A nanobody against a DUF4402 domain-containing protein

An aspartate stands out on this face of the target, a DUF4402 domain-containing protein from Flavobacteriaceae. It puts a negative charge in a loop that continues through alanine, glycine and alanine, residues small enough to leave the backbone within a binder's reach. The structures here are modelled, and every effect on binding is a computed judgment, not a measurement.

Target sequence: MKKFTFILFALIAGTTFAQDEAKATATANAAADIVSPIGISAQQDLNFGKVANNTAGTVVVATDGTISASTLSQIGSTSPAAASFNATAANGFNYTIALPSSVTLSNGTEKITVDNFNHDAGASSQGTGSTQTIGVGATLNVAAEQATGNYKGKFDVTVTYE

Starting nanobody: QVQLQESGGGLVQPGGSLRLSCTASESIDSLIQMGWYRQISGKERELVARIKIKTDITDYSDSVKGRFTITRDNTKNTVYLQMNSLKRGDTAVYYCNAQKQEGSDYSDIWGQGTQVTVSS

Co-folded model of the target and the binder:
């Protein structure tokens, strides 16, 4: 019985299973993504050049600035141009590009419609950490006997992280 | 339907070079852009390099800028990725991508991928 009692003291002294119930610990992960702000700035304005009003038609400026799809011819020495934008987004992060469906240009009182906006960045884009150029084209719709003058307007290009 | 075929992947030592090729089954002249994405194991596909077909404007990920060069040969309907000064972190499956527009719709076309392994 003394040896058994001594062994019982050693077992009681080794009460590690009781210490296992004195404390419990669990682990969880935490994460965050800190990214550069998405940015965009205009670099070149959309310009449809100069056309006559004697016939209804279109000026189509492609994203590369070509006008071969137009039904109206340019008058004189003109330089139609696609719009160009510089976007910046964090390397490896996807973003989307939104264009208006249409906008209106005005010469003061008279209006003309620009529609069929398109860009050359595809269905989605991904940031590189550096500047990415976005070309933007559209269609100018000229009515027969459209009032003469200098038509001006604005349009927005919006970039958004996915 | 345009199809893309990659080639040129393989095993290379750090500091080495490889050239990837991507050949389209049809003329690339009507495409908006072509390029290369990569998928590092355990990560999402990331843009490596791309070129706009009509303007030759290029984009490079900062992770490869100065080491990789994208070029094209329209007569072969092919884009190339010259990869120099390869690092272990460049190990990935490399996918060719082409983007086209039909009216107001945009679409992506993907190749099958080619493995690049940088190991000593």
């Amino acid at each position: 019985m003394k040896k058994f009692t001594f062994i019982l003291f050693a077992l009681i002294a080794g009460t590690t299973f009781a210490q296992d119930e004195a404390k419990a610990t669990a682990t969880a992960n935490a994460a965050a993504d800190i990214v550069s702000p998405i940015g965009i700035s205009a670099q070149q304005d959309l310009n449809f050049g100069k056309v006559a009003n004697n016939t209804a038609g279109t000026v189509v400026v492609a994203t590369d600035g070509t006008i071969s799809a137009s039904t109206l011819s340019q008058i004189g020495s003109t330089s139609p141009a696609a719009a160009s934008f510089n976007a910046t987004a964090a390397n490896g992060f996807n973003y989307t590009i939104a264009l208006p469906s249409s906008v209106t240009l005005s010469n003061g009182t008279e209006k003309i419609t620009v529609d069929n906006f398109n860009h050359d960045a595809g269905a989605s884009s991904q940031g590189t950490g550096s500047t990415q150029t976005i070309g933007v084209g559209a269609t100018l719709n000229v009515a027969a006997e459209q009032a003469t003058g200098n038509y001006k307007g604005k349009f927005d290009v919006t970039v958004t992280y996915e | 339907q345009v199809q893309l075929q990659e080639s040129g992947g393989g095993l290379v030592q750090p500091g080495g070079s490889l050239r990837l090729s991507c050949t389209a089954s049809e003329s690339i002249d009507s495409l908006i852009q072509m390029g290369w994405y990569r998928q590092i194991s355990g990560k999402e596909r990331e843009l490596v390099a791309r070129i706009k077909i009509k303007t030759d404007i290029t984009d490079y990920s900062d992770s490869v800028k100065g080491r990789f060069t994208i070029t094209r040969d329209n007569t072969k309907n092919t884009v190339y990725l010259q990869m120099n000064s390869l690092k272990r972190g460049d190990t990935a499956v490399y996918y060719c991508n082409a983007q086209k527009q039909e009216g107001s719709d945009y679409s992506d076309i993907w190749g099958q991928g080619t493995q690049v392994t940088v190991s000593s």

Numbering is sequential along each chain, not by an antibody scheme. At the start, the nanobody's K52 forms a salt bridge with that aspartate, D120, while its I32, Q33 and Y106 meet the same loop. Its framework hydrogen-bonds to target N91, Q126, T128 and S130. Each variant is built on and compared with the reference, the best design so far. All mutations are in the nanobody.

1. R50A/D59E/D108E is predicted to impair binding severely. In CDR2 of the reference, R50 hydrogen-bonds to target S125 and D59 rests against target Q132, while D108 in CDR3 has no steady partner. The variant cannot be placed reliably. Truncating the arginine removes its hydrogen-bonding group, but the three mutations cannot be separated.

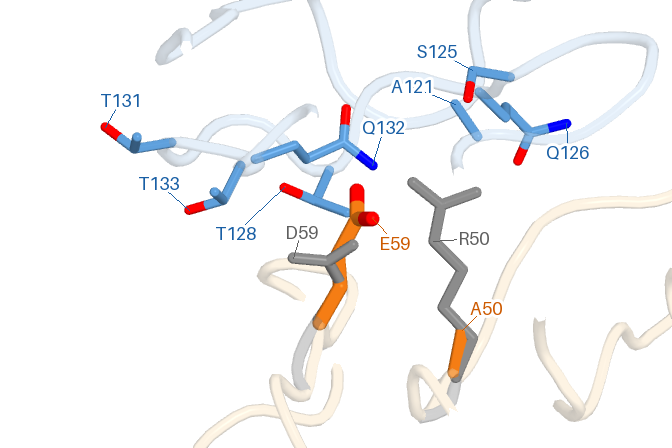
D59E and R50A laid onto the reference pose, with old side chains gray, new ones orange, and target residues, including S125 and Q132, blue. Here and below, any dashes link polar atoms that lie close in one sampled model; some don't hold up in repeat predictions, and the text doesn't count them.

2. K54R/D59Q/Y106R is computed to be strongly unfavorable. In the reference, K54 in CDR2 touches target D64, and Y106 in CDR3 lies across target H119, G122 and A123, hydrogen-bonding to the H119 backbone. A flexible, charged arginine may be a poor substitute for that ring, though with three mutations and no dependable pose this is conjecture.

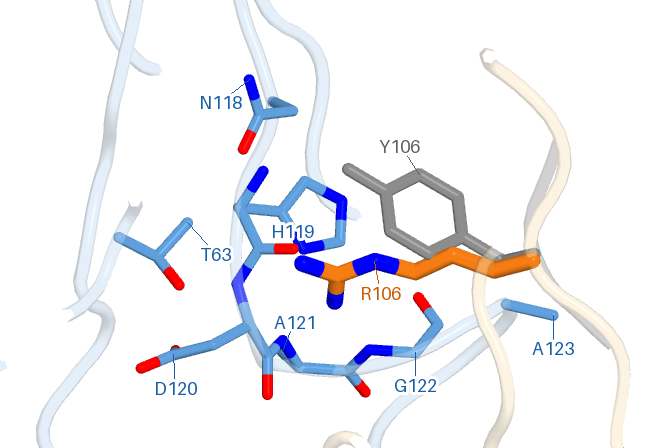
Y106R overlaid on the reference pose beside target H119, G122 and A123.

3. K52N/Y106H is predicted to impair binding greatly. Besides pairing with target D120, K52 hydrogen-bonds to the backbone of target T133. Asparagine is neutral and probably too short to span both, while histidine offers a smaller ring than Y106. Either change could explain why the model finds no convincing pose.

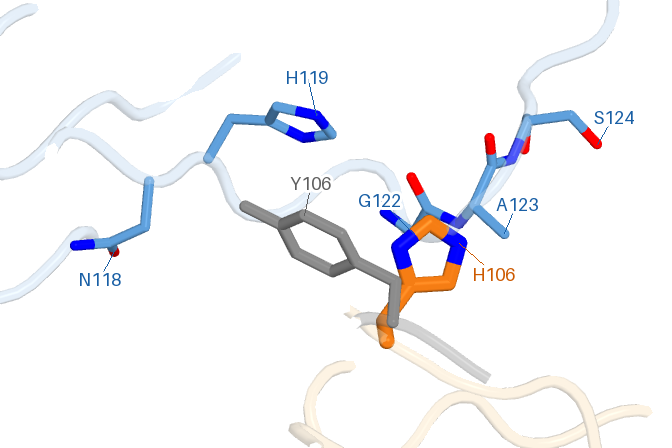
Y106H placed on the reference pose near target H119, G122 and A123.

4. I32L is predicted to improve binding and becomes the reference. This CDR1 residue sits against target D120 both before and after, and Q99 in CDR3 gains a hydrogen bond to the backbone of target S124. Moving the side chain's branch one carbon outward may let the neighboring loops settle more comfortably without adding bulk.

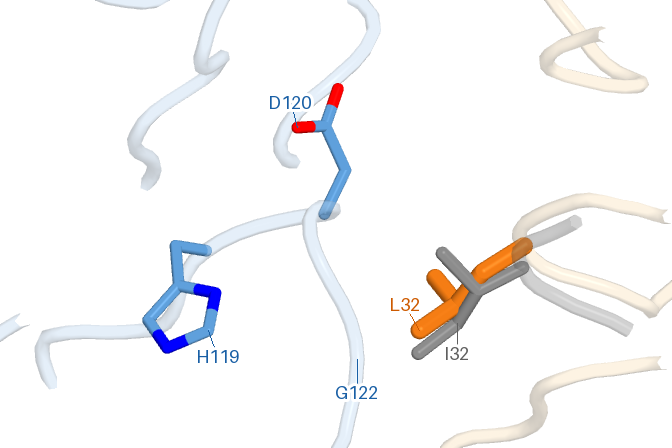
I32L beside target H119, D120 and G122.

5. K52R/Q101A is computed to be unfavorable. Arginine reproduces the lysine's contacts, including the salt bridge to target D120 and the hydrogen bond to T133. In CDR3, alanine gives up the contact Q101 makes with target N118, and Q99 loses its bond to target S124. The visible losses are in CDR3, although the bulkier arginine could contribute indirectly.

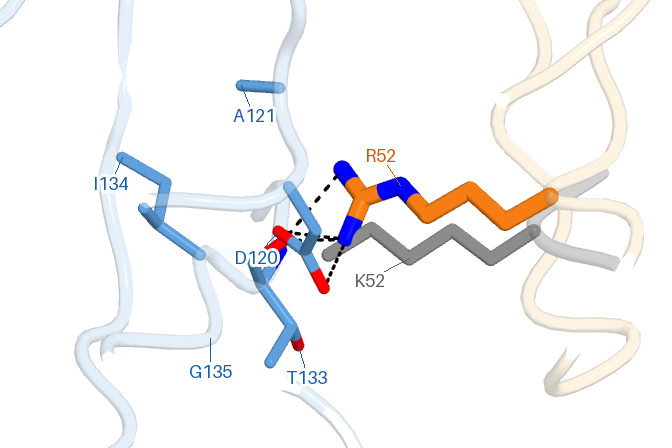
K52R with target D120 and T133.

6. Y106V alone is predicted to impair binding severely. Valine only grazes target H119, losing the backbone hydrogen bond and the contacts with G122 and A123. The pose shifts: the nanobody's L32 moves from target D120 to D64, K52 no longer lies against D120, and Q33 and R50 find new backbone partners. The tyrosine appears to hold the nanobody in register on this loop.

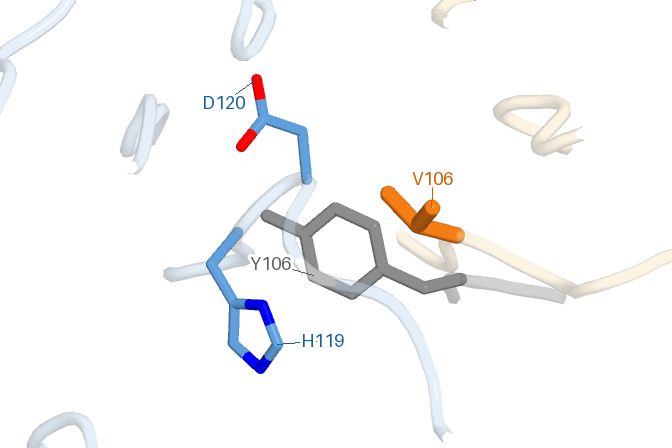
Y106V near target H119 and D120, with the old binder laid onto the new pose.

7. The pair L32M/I57L is computed to be unfavorable. Methionine still meets target D120, and leucine in CDR2 still meets target T133, but Q99 loses its hydrogen bond to the target's S124 backbone. Both swaps preserve hydrophobic character, so shape seems to matter at one or both positions.

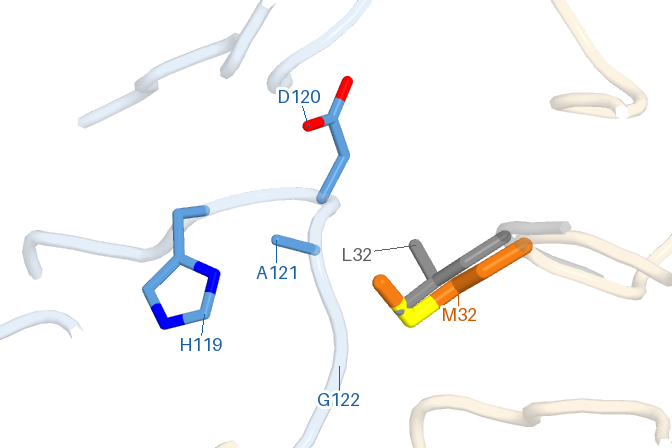
L32M next to target D120 and A121.

8. K52H/D59L is computed to be highly unfavorable. No trustworthy pose remains. Histidine is shorter than lysine and mostly uncharged, so it is unlikely to sustain the salt bridge with target D120, while leucine would put a nonpolar group against the polar target residue Q132. Both may contribute.

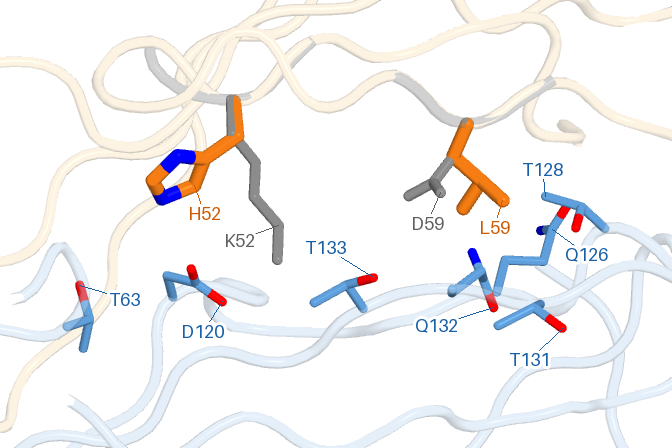
K52H and D59L superimposed on the reference pose, with target D120, Q132 and T133.

9. L32W/Y106F is predicted to impair binding sharply. Tryptophan brings far more bulk to the spot beside target D120, and phenylalanine keeps the ring of Y106 but lacks the hydroxyl, the likely link to the target's H119 backbone. The variant's placement is uncertain, so crowding and a lost hydrogen bond both remain possible causes.

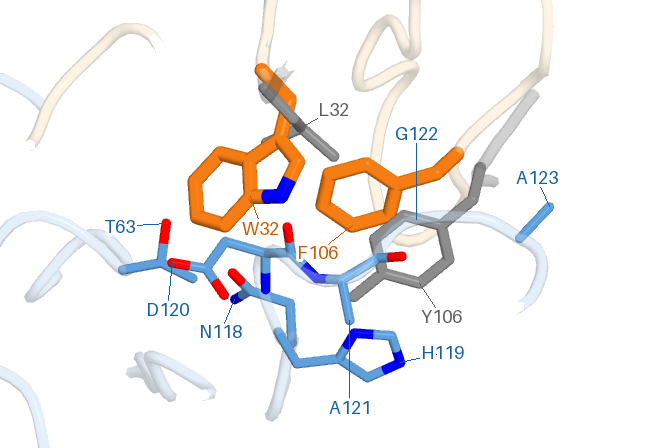
Y106F and L32W laid onto the reference pose along target N118 to A123.

10. Q33L/D108R is computed to be favorable, and both mutations enter the reference. In CDR1, leucine trades the glutamine's hydrogen bond to the target's A121 backbone for packing against that alanine. R108 lies against target A123, which the aspartate hardly reached, and Q99 moves its backbone bond from target S124 to A123. Better coverage of these small nonpolar residues is a plausible reason, with neither mutation isolated.

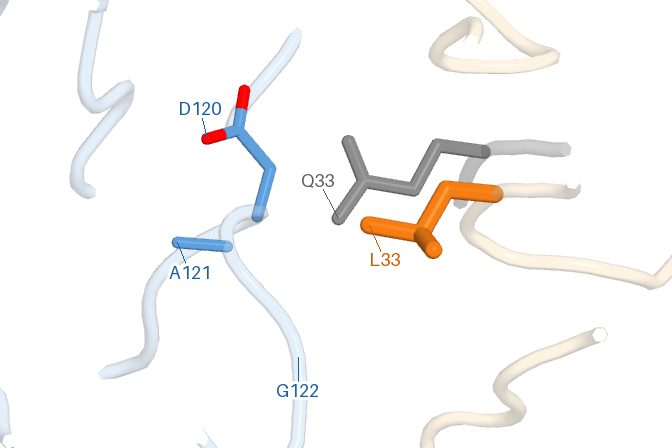
Q33L facing target D120, A121 and G122.

11. E102D/D105T is predicted to leave binding essentially unchanged and is not kept. Neither CDR3 position engages the target steadily before or after, which fits the tolerance for shortening one acidic side chain and neutralizing the other.

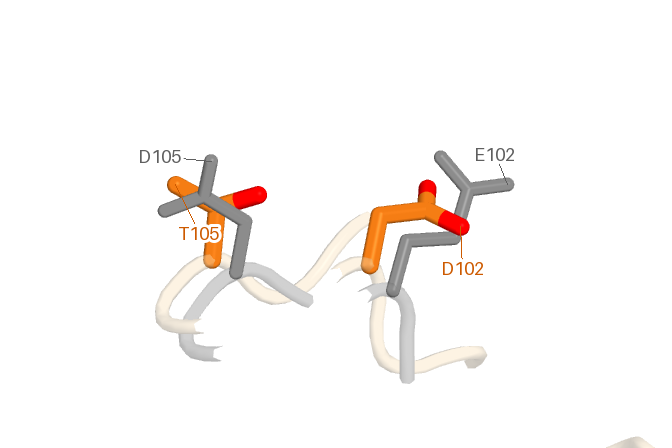
E102D and D105T, with no target residue near enough to draw.

12. R50Q/T55K/Q99S is computed to be about neutral, so the reference stands. R50, by now bonded to the backbone of target A121, becomes a glutamine that just brushes target Q132. Lysine keeps the contact T55 makes with target D64. Serine stays against target G122 but drops the bond to A123, while R108 exchanges its A123 contact for a bond to the target's S124 backbone. Gains and losses may cancel.

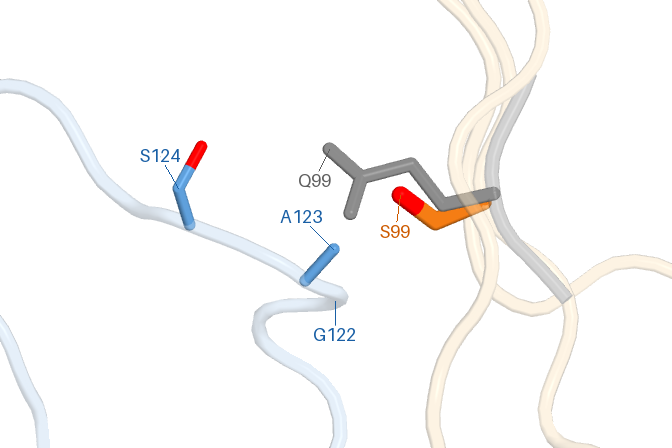
Q99S alongside target G122, A123 and S124.

13. L32P/K52D is predicted to impair binding drastically. Both original residues contact target D120, and the variant has no reliable pose. Aspartate at 52 would replace attraction with repulsion, and proline could distort CDR1, so either mutation might be enough.

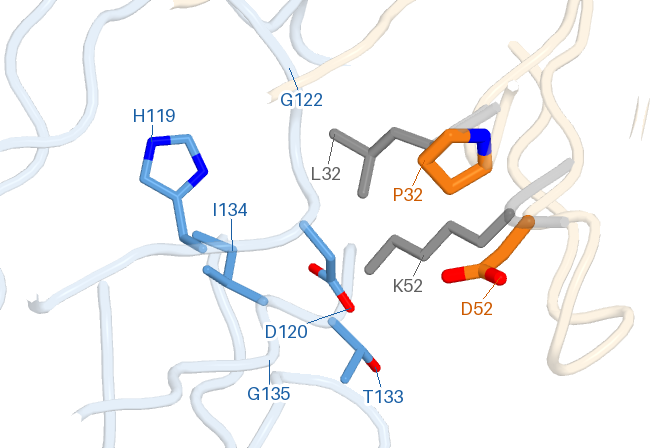
K52D and L32P overlaid on the reference pose near target D120 and T133.

14. D29S/D105T/R108E is predicted to improve binding, and all three mutations carry forward. Positions 29 in CDR1 and 105 in CDR3 make no lasting target contact in either design. Glutamate gives up the arginine's contact with target A123 and only skims S124. The contacts do not explain this gain.

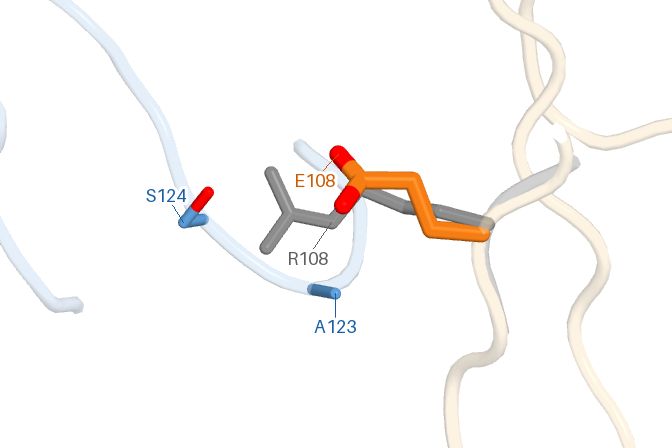
R108E near target A123 and S124.

15. K54L/E108A is computed to be unfavorable. Leucine still touches target D64, but removes a positive charge from beside that carboxylate, and alanine loses the glutamate's faint contact with target S124. Poorer charge complementarity near D64 is a reasonable guess, though the reference shows no salt bridge there.

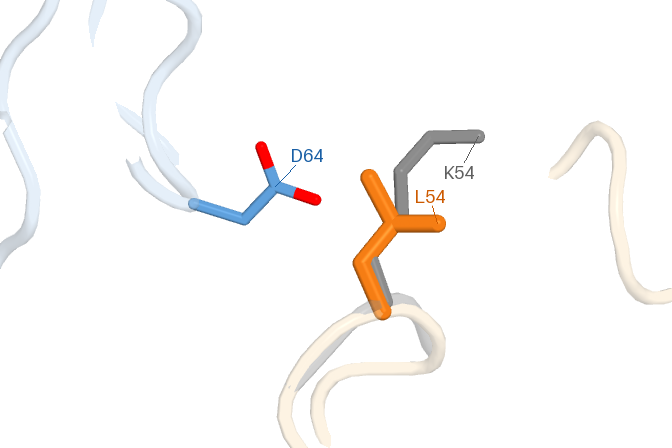
K54L beside target D64.

16. L33F/D59Q is predicted to impair binding. Phenylalanine stays against target A121, and glutamine adds a hydrogen bond to its existing partner, target Q132. However, T55 and I57 in CDR2 lose their respective contacts with target D64 and T133. Accommodating one or both new side chains may cost CDR2 more than the extra bond repays.

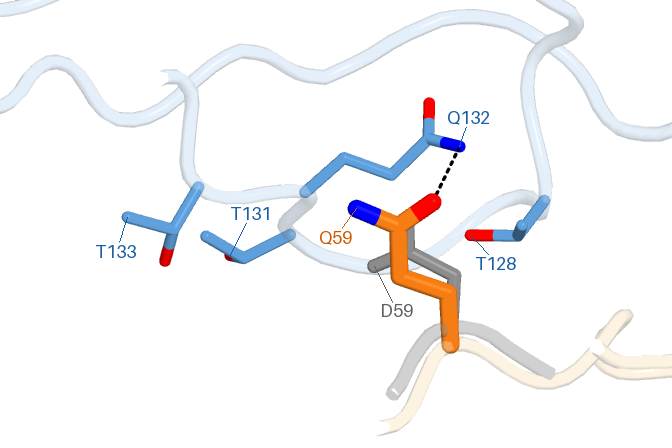
D59Q with target T131, Q132 and T133.

17. L32N/L33I/T55Y is computed to be unfavorable. Tyrosine adds a hydrogen bond to target D64, and K54 gains a salt bridge there. But asparagine lets go of target D120, and isoleucine only grazes A121 and its neighbors. The nanobody's I57 and Q99 lose their packing against target T133 and G122, respectively, and Y106 leans on target D120 instead of H119. Gains at D64 apparently cannot offset a looser fit on the central loop.

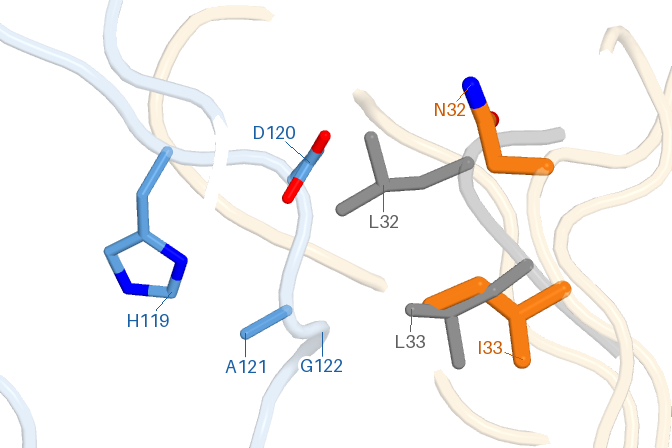
L33I and L32N along target H119 to G122.

The best design is variant 14, which differs from the start by D29S/I32L/Q33L/D105T/D108E. It is predicted to bind far better than the starting nanobody, and its interface is modelled with confidence.

Final sequence: QVQLQESGGGLVQPGGSLRLSCTASESISSLLLMGWYRQISGKERELVARIKIKTDITDYSDSVKGRFTITRDNTKNTVYLQMNSLKRGDTAVYYCNAQKQEGSTYSEIWGQGTQVTVSS

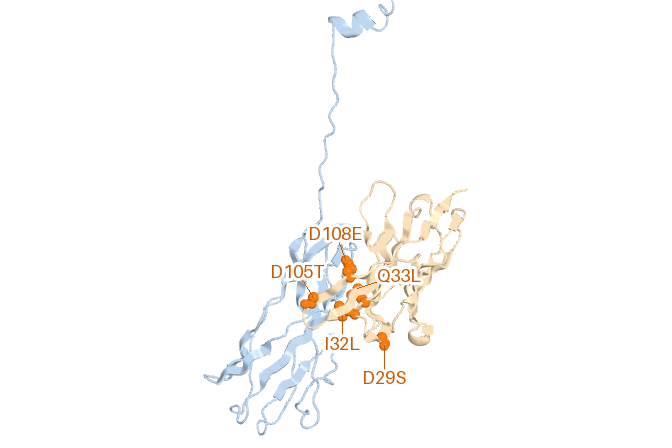
The final complex, with the target pale blue, the nanobody pale orange, and side chains that differ from the start as orange spheres.

The predictions favor a binder that fits closely around the target loop from H119 to A123. They favor tyrosine at nanobody position 106, covering the loop and bonding to its backbone, and lysine at 52, linking target D120 to T133. Every variant that changes either fares worse, although only Y106V isolates the effect. Leucine is preferred at 32, against target D120, and appears to suit 33, against target A121.

Around this core, the favored design keeps K54 and T55 at target D64, I57 at target T133 and D59 at target Q132. Its Q99 and Q101 hydrogen-bond to target A123 and N118, and its framework still bonds to target N91, Q126, T128 and S130. Nanobody positions 29, 102, 105 and 108 appear more permissive.

The predictions argue against losing the positive charge at 52, shrinking 106, or putting very bulky, polar or backbone-constraining residues at 32. Replacing D59 also appears only in poorer variants, always alongside other mutations. Extra hydrogen bonds at the edge of the site bring no net computed benefit when they come with lost packing in CDR2 or along the central loop.